Reshaping a nanobody against a bacterial acyltransferase

A protein surface that mixes exposed charges with small, uncharged side chains poses a chemical problem. A binder has to cover enough of it to hold on, yet every polar group it covers gives up water and needs something in return. The target here, a bacterial acyltransferase, presents such a surface, with aspartates, glutamates and arginines lying among threonines, prolines and valines on its strands and loops.

Target sequence: MWRGLFINWLASSPLLVNPVRASLMRLYGIRTTTNGIRPGCYFAGRDVVIGADTFVNYRCFFDGSAPIRIGKKCGIGMEVLFCTSTHIMGSATERAGHVNPQPITVGDGCWIGARSVILPGVTIGDGCVIGAGAVVNKDCAPNGMYAGVPARRVKELPVED

Starting nanobody sequence: QVQLVESGGGLVQAGGSLRLSCAASGSIGRILIAGWYRQAPGKQRELVAAILSDGSIYYADSVKGRFTISRDNAKNTVYLQMNSLKPGDTAVYYCNLRLLGYYDSERYWGQGTQVTVSS

The predicted pose of the binder on its target:
């Protein structure tokens, strides 16, 4: 209880410089070497890994009901939602059936556009660009630009560069 | 530590076939993405084919219908069946695995195997 207040109220405060915020988040249990986490991010669970040199912009939401893994040198836009919570689809009288959280993995060097939604169980390959406002409901093969609702591969990107 | 060993490359005439194998050794976690890349002389490395964690398969447009990627989980081996080979398929082929890591994403590359397609 008090740990959630610590991470989501105190550590997320805009009054803290980024390195102090990152240090408090590590104390809470977020596994990261980056200091580039902006204010206002919410962590519903602690099983979150954020790779080296990744930048996380304002007010991102990390569900964390199953593992979230984000690689190195990613740019995470503001208000990105990493949703690991889901349900097995139930009957017409209760569509949200048994809980079935699924992990999210983001590779290295990805650029996740602002206000995109990453759905449970999605793996995003290395070097992907996710367009702003996209809803990613399927795995993304490396080095592609994905956009839209639902997100689809719209452009091939170079593997090295 | 995981090591990847590629095999199956060589010289083949246009229209022929080769099967590349990539065997993973060591303590291997869950494979998230298994893929084949290639790099021709003077060109940038490109993704040829990948098997994703949800079971979907990606092929580059240049190889669709001719190449088939597969894996054998019991042997921790990834295959690339290359049929109807063309001189433009000449390249060094690299296996790549992305594994679920404890701290960061874990990406492993093989050393590469040469494929040469003569006209």
């Amino acid at each position: 209880m008090w740990r959630g207040l610590f991470i989501n109220w105190l550590a997320s405060s805009p009054l803290l410089v980024n390195p102090v915020r990152a240090s408090l988040m590590r104390l809470y249990g977020i596994r990261t070497t980056t200091n580039g986490i902006r204010p206002g991010c919410y962590f519903a669970g602690r099983d979150v890994v954020i790779g080296a040199d990744t930048f996380v912009n304002y007010r991102c939401f990390f569900d964390g009901s199953a593992p979230i893994r984000i690689g190195k040198k990613c740019g995470i836009g503001m208000e990105v939602l990493f949703c690991t919570s889901t349900h097995i689809m139930g009957s017409a009288t209760e569509r949200a059936g048994h809980v079935n959280p699924q992990p999210i993995t983001v590779g290295d060097g990805c650029w996740i556009g602002a206000r995109s939604v990453i759905l449970p169980g999605v793996t995003i390959g290395d070097g992907c660009v996710i367009g702003a406002g996209a809803v990613v409901n399927k795995d993304c093969a490396p080095n592609g630009m994905y956009a839209g609702v639902p997100a689809r591969r719209v452009k091939e990107l170079p593997v090295e560069d | 530590q995981v090591q990847l060993v590629e095999s199956g490359g060589g010289l083949v005439q246009a229209g022929g076939s080769l099967r590349l194998s990539c065997a993973a050794s060591g303590s291997i976690g869950r494979i998230l993405i298994a893929g084949w890349y290639r790099q021709a002389p003077g060109k940038q490395r490109e993704l040829v084919a990948a098997i994703l964690s949800d079971g979907s398969i990606y092929y580059a447009d240049s190889v669709k219908g001719r190449f088939t990627i597969s894996r054998d989980n019991a042997k921790n081996t990834v295959y690339l069946q290359m049929n109807s080979l063309k001189p433009g398929d000449t390249a060094v082929y690299y296996c790549n695995l992305r594994l679920l890591g404890y701290y960061d994403s874990e990406r492993y590359w093989g050393q590469g195997t040469q494929v040469t397609v003569s006209s």

All structures here are predicted, and the effect of each mutation is inferred from a model's assessment of the interface rather than measured. Residues are numbered sequentially along each chain, without an antibody numbering scheme.

At the start, the binder's CDR1 loop rests on target Thr105, Thr123 and Pro142. CDR2 gathers around target Asp139 and Ala141, CDR3 reaches target Arg31, Asp108 and Asp126, and the framework leans on target Pro142 and Val159. Each mutant is built on the best design so far, called the template, and compared with it.

The binder is first modified through Arg98 to Met and Ser105 to His, both in CDR3, and its predicted affinity for the target rises. Arg98 forms salt bridges with target Asp108 and Asp126, whereas Met98 only grazes the surface. Ser105 has no lasting contact, while His105 lies against target Arg69 and Thr105. Binder Arg45 also leaves target Val159. The new packing may outweigh the lost salt bridges, though neither mutation can be credited alone. This mutant becomes the template.

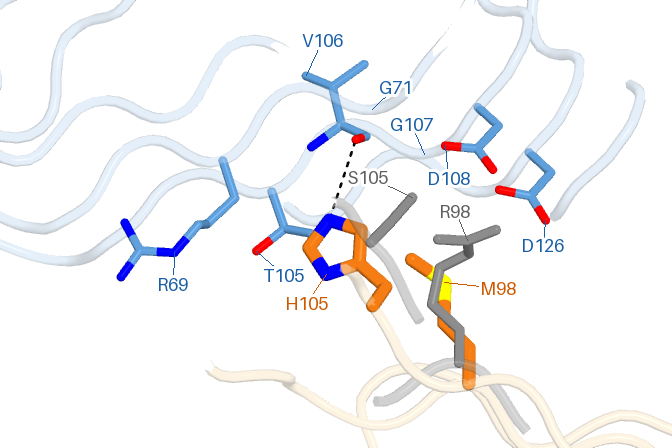
Arg98 to Met and Ser105 to His, with old side chains in gray, new ones in orange, and target residues including Arg69, Thr105, Asp108 and Asp126 in blue. Each close-up shows one of several predicted models, with close polar atoms joined by dashes; the text follows the consensus of the predictions, so the two can differ.

Once Ile33 to Tyr is introduced in CDR1, the modelled interaction weakens sharply. Isoleucine sits against target Thr123 and Pro142. Tyrosine keeps the proline contact, trades the threonine for target Gly125 and hydrogen bonds to target Asp126. The added bond apparently cannot make up for the fit of a compact, nonpolar side chain.

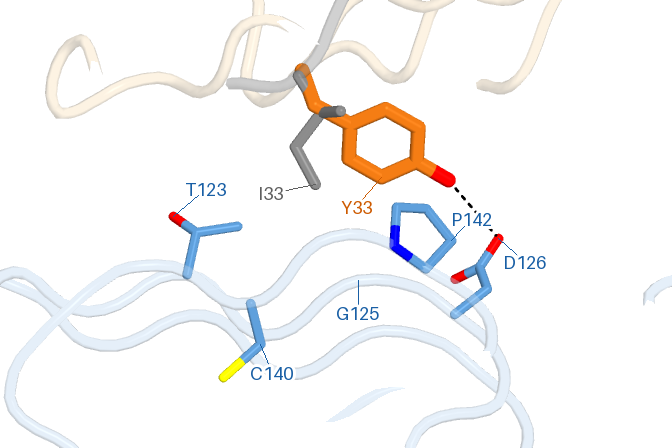
Ile33 to Tyr, with target Thr123, Gly125, Asp126 and Pro142.

After Met98 to His in CDR3, the binder is expected to hold the target about as tightly as the template does. Methionine brushes target Thr105, Gly107 and Asp126, histidine brushes only the aspartate, and binder Leu32 slips off target Thr105. Neither side chain at position 98 is much engaged, which may explain the tolerance. The template keeps Met98.

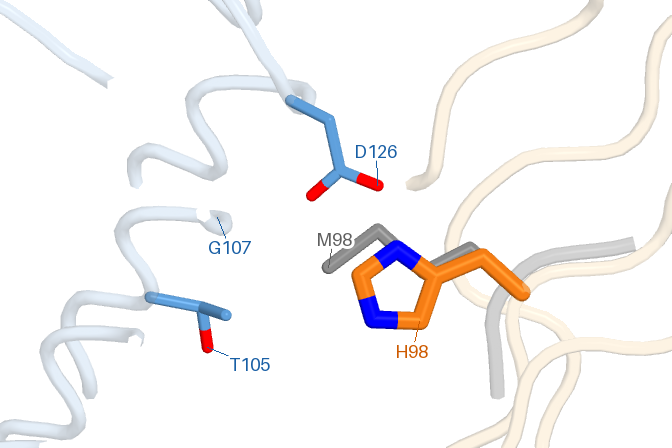
Met98 to His, with target Thr105, Gly107 and Asp126.

Following Tyr58 to Thr in CDR2, computed affinity decreases greatly relative to the template. Tyrosine lies across target Ala141, Arg153 and Glu156 and hydrogen bonds to the glutamate. Threonine still meets the first two but loses the glutamate, and binder Ser53 loses its hydrogen bond to target Thr123. A hydroxyl on so short a side chain probably lacks the necessary reach.

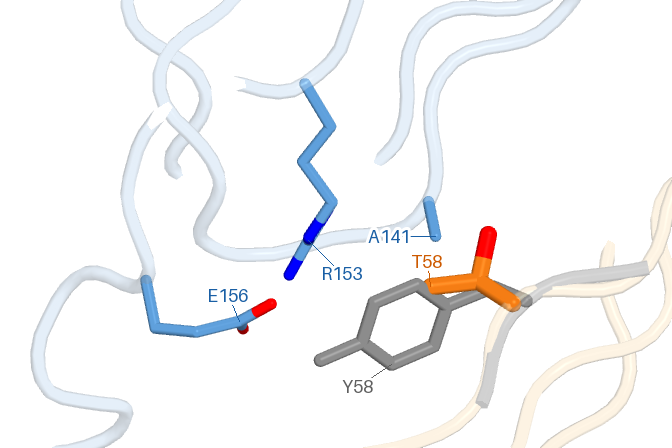
Tyr58 to Thr, with target Ala141, Arg153 and Glu156.

Asp54 to Asn, in CDR2, appears to impair predicted binding. Asp54 sits close to target Asp139, so removing one of two like charges might seem helpful. Asparagine keeps the packing and the hydrogen bond made by its own backbone, but loses the bond to that aspartate's backbone. Binder Tyr58 also stops resting on target Glu156. These contacts may be worth more than relief from the repulsion.

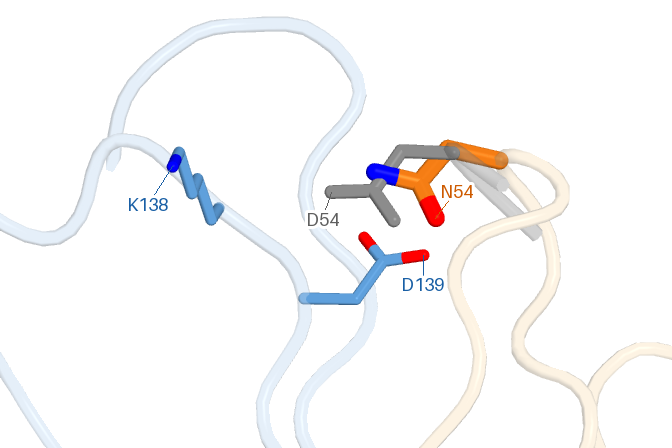
Asp54 to Asn, with target Lys138 and Asp139.

Per the model, pairing His105 to Asn with Arg107 to Asn in CDR3 probably lowers affinity. Binder position 105 exchanges its packing against target Arg69 and Thr105 for a hydrogen bond to the backbone of target Val106. Binder position 107 exchanges salt bridges to target Asp108 and Asp126 for a hydrogen bond to the latter. Either exchange, or both, could be responsible.

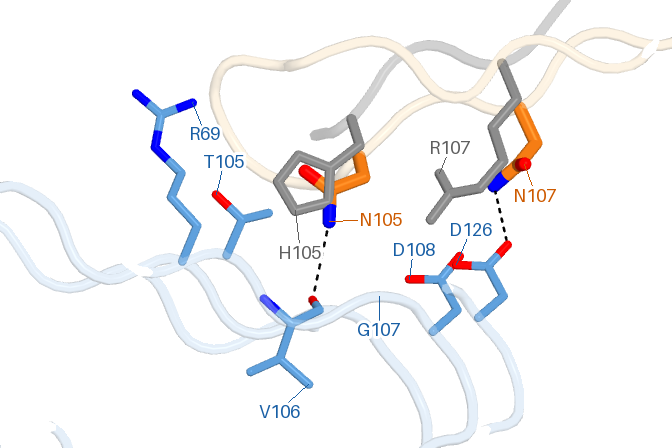
His105 to Asn and Arg107 to Asn, with target Arg69, Thr105, Val106, Asp108 and Asp126.

The binder is next altered through Ser53 to Arg and Tyr58 to Trp in CDR2, and its predicted affinity falls steeply. Serine's hydrogen bonds to target Thr123 and Asp139 give way to a salt bridge with that aspartate and a bond to the backbone of target Gly121. Tryptophan covers the same residues as tyrosine but makes no hydrogen bond to target Glu156. Together, the larger side chains seem to disturb a closely fitted polar network.

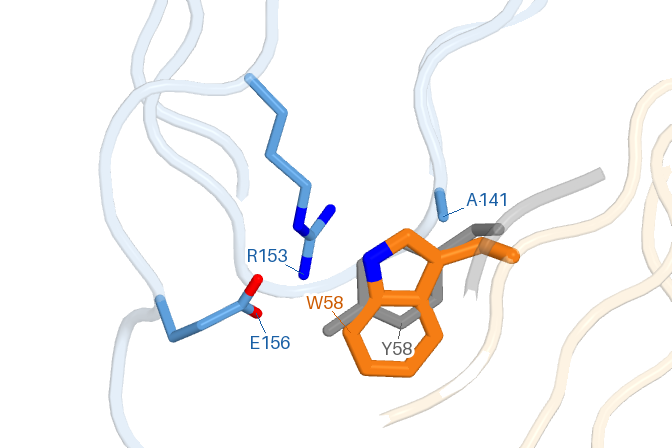
Tyr58 to Trp, with target Ala141, Arg153 and Glu156.

Once Tyr58 to Ser is introduced, the computed interaction weakens greatly. Serine only skims target Ala141 and Arg153 and loses target Glu156 altogether. As with threonine, the result suggests that a hydroxyl is no substitute for the whole tyrosine, whose ring supplies both surface and length.

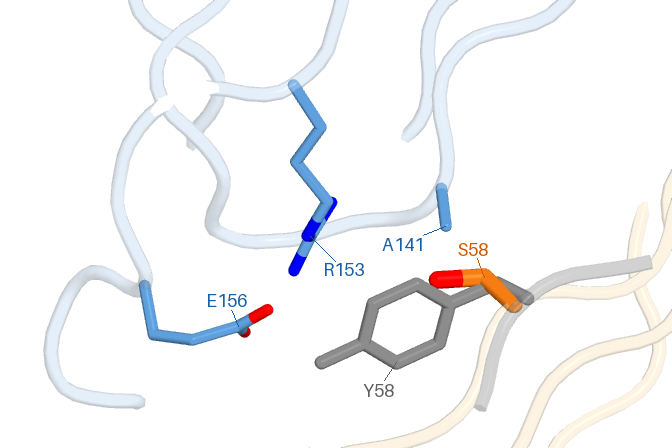
Tyr58 to Ser, with target Ala141, Arg153 and Glu156.

After Leu52 to Ala and Tyr58 to Trp in CDR2, the binder is predicted to hold on more loosely than the template does. Leucine spans target Asp139, Cys140 and Ala141, while alanine reaches only the aspartate. Here tryptophan retains both the packing and the hydrogen bond to target Glu156, but binder Ser53 loses its bond to target Thr123. Thinner packing at position 52 is a plausible cause, although that mutation is not tested alone.

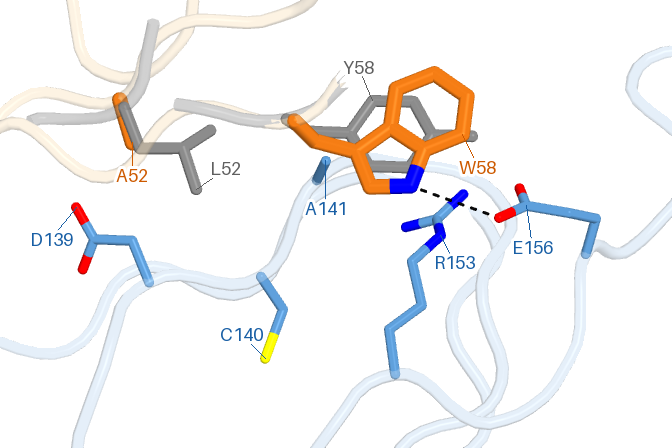
Leu52 to Ala and Tyr58 to Trp, with target Asp139, Cys140, Ala141, Arg153 and Glu156.

Following Leu100 to Arg in CDR3, modelled affinity increases over that of the template. Leucine makes no consistent contact, and arginine merely grazes target Pro103, so the contacts do not explain the gain. Arg100 is carried into the new template.

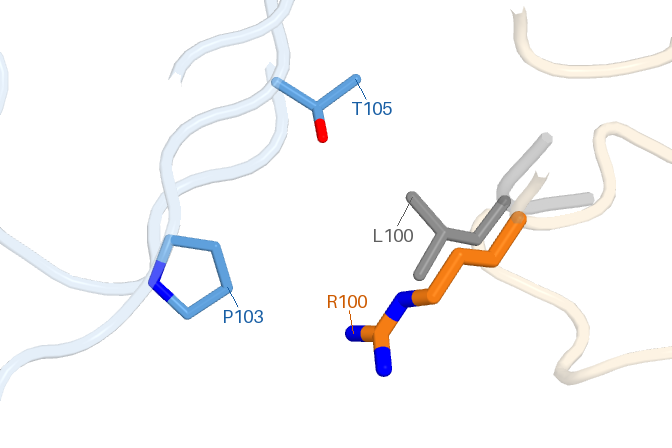
Leu100 to Arg, with target Pro103 and Thr105.

Ser53 to Arg in CDR2, together with Arg107 to His in CDR3, appears to impair binding in the prediction. Arg53 reaches the backbone of target Gly121 but gives up serine's side-chain hydrogen bond to target Asp139. His107 replaces the salt bridges to target Asp108 and Asp126 with a hydrogen bond to the former. Nearby, binder His105 shifts toward target Gly107 and Asp108, and both it and binder Tyr102 let go of target Arg69. The cost could arise in either loop.

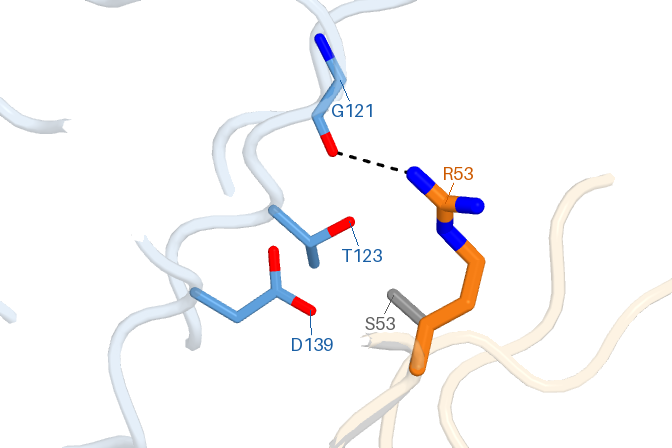
Ser53 to Arg, with target Gly121, Thr123 and Asp139.

According to the model, Ile33 to Gln in CDR1 probably lowers affinity by a wide margin. Isoleucine's packing against target Thr123 and Pro142 dwindles to faint contact with target Gly125 and Pro142. Some packing appears elsewhere, but binder Tyr37 leaves target Val159, binder Tyr58 leaves target Ala141, and binder Ser53 loses its backbone bond to target Asp139. Like tyrosine, glutamine misses the threonine, suggesting that isoleucine helps seat the binder.

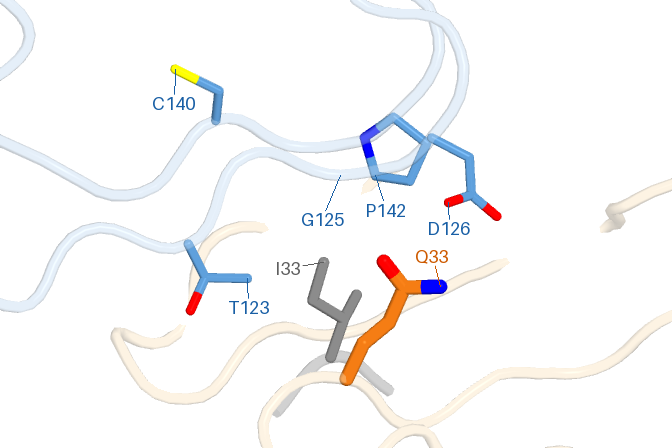
Ile33 to Gln, with target Thr123, Gly125 and Pro142.

When the binder is modified through Ser53 to Lys and Asp54 to Arg in CDR2, its predicted affinity falls. Arg54 forms a salt bridge with target Asp139 and bonds to the backbone of target Gly121, while Lys53 makes only glancing contacts. The original pair's hydrogen bonds to the aspartate disappear. Close hydrogen bonding seems to matter more here than opposite charge.

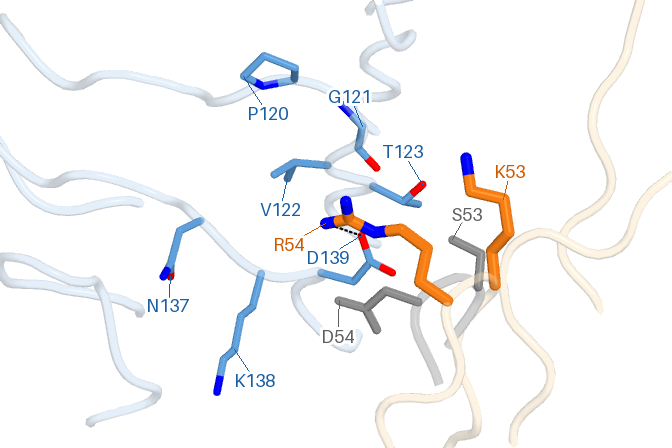
Ser53 to Lys and Asp54 to Arg, with target Gly121, Thr123 and Asp139.

Once Asp104 to Asn and Arg107 to Asn are introduced in CDR3, the modelled interaction strengthens. Asp104 hardly reaches target Val49, whereas Asn104 settles against target Val49 and Arg69 and hydrogen bonds to the backbone of target Ile70. Unlike a carboxylate, an amide can donate such a bond. Asn107 again replaces its predecessor's salt bridges with a hydrogen bond to target Asp126. Binder Met98, Tyr103 and His105 gain packing, although binder Tyr102 and His105 lose contacts with target Arg69. Since Asn107 also occurs in a weaker mutant, Asn104 may be the helpful partner, but neither is tested alone. Both enter the template.

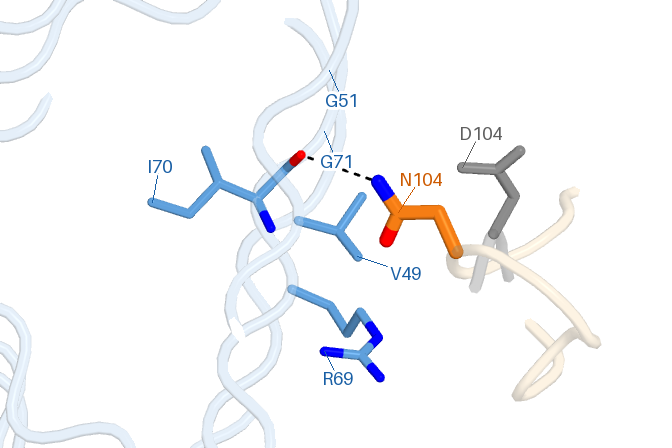
Asp104 to Asn, with target Val49, Arg69 and Ile70.

After Leu32 to Asn in CDR1 and Asn104 to Pro in CDR3, the binder is expected to grip far more loosely than the template does. Leucine rests on target Thr105, which asparagine only brushes. Proline keeps target Val49 but loses target Arg69 and the bond to target Ile70, and binder Tyr103 loses its backbone bond to that arginine. Proline cannot donate a hydrogen bond and restricts the loop, which may compound the loss in CDR1.

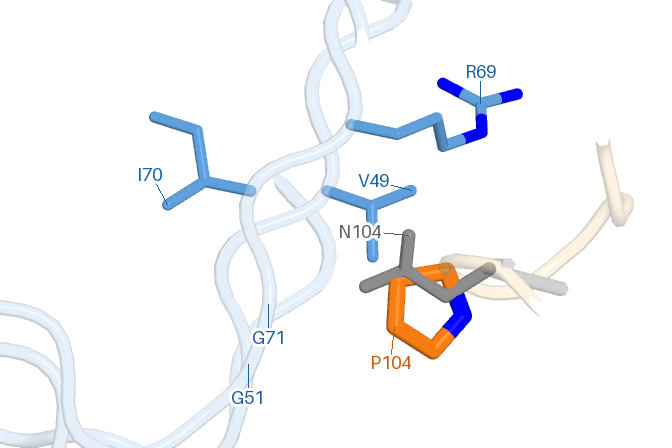
Asn104 to Pro, with target Val49, Arg69 and Ile70.

The best design overall carries Arg98 to Met, Leu100 to Arg, Asp104 to Asn, Ser105 to His and Arg107 to Asn. It is predicted to bind far better than the starting nanobody, with a confidently modelled interface.

Final sequence: QVQLVESGGGLVQAGGSLRLSCAASGSIGRILIAGWYRQAPGKQRELVAAILSDGSIYYADSVKGRFTISRDNAKNTVYLQMNSLKPGDTAVYYCNLMLRGYYNHENYWGQGTQVTVSS

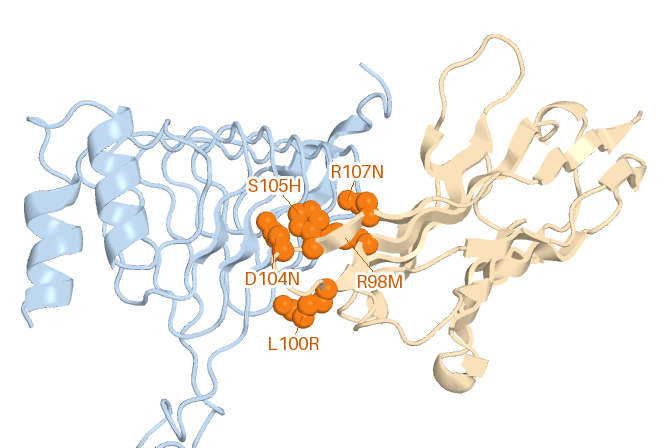
The whole final complex, with the target in pale blue, the binder in pale orange and side chains that differ from the start as orange spheres.

Against this target, the predictions favor preserving CDR1 and CDR2. The clearest preferences are for compact, nonpolar Ile33 against target Thr123 and Pro142, and for Tyr58 stretching over target Ala141 and Arg153 to Glu156. Asp54 is preferred to asparagine beside target Asp139, despite the like charge. Paired mutations suggest, less firmly, keeping leucines at binder positions 32 and 52 and a small hydrogen-bonding residue at 53. The changes to avoid are bulky or polar replacements at 33, short side chains at 58, and long cations in place of the close hydrogen bonds at 53 and 54.

The predicted gains come from CDR3, where the starting salt bridges can be given up in suitable combinations. The favored binder loop places Met98 on target Thr123, the Asn104 amide by the backbone of target Ile70, His105 against target Thr105, Gly107 and Asp108, and Asn107 by target Asp126. It also includes Arg100, for reasons the contacts leave open. Although the site is rich in charge, the predictions favor close packing and well-placed hydrogen bonds over simple charge pairing.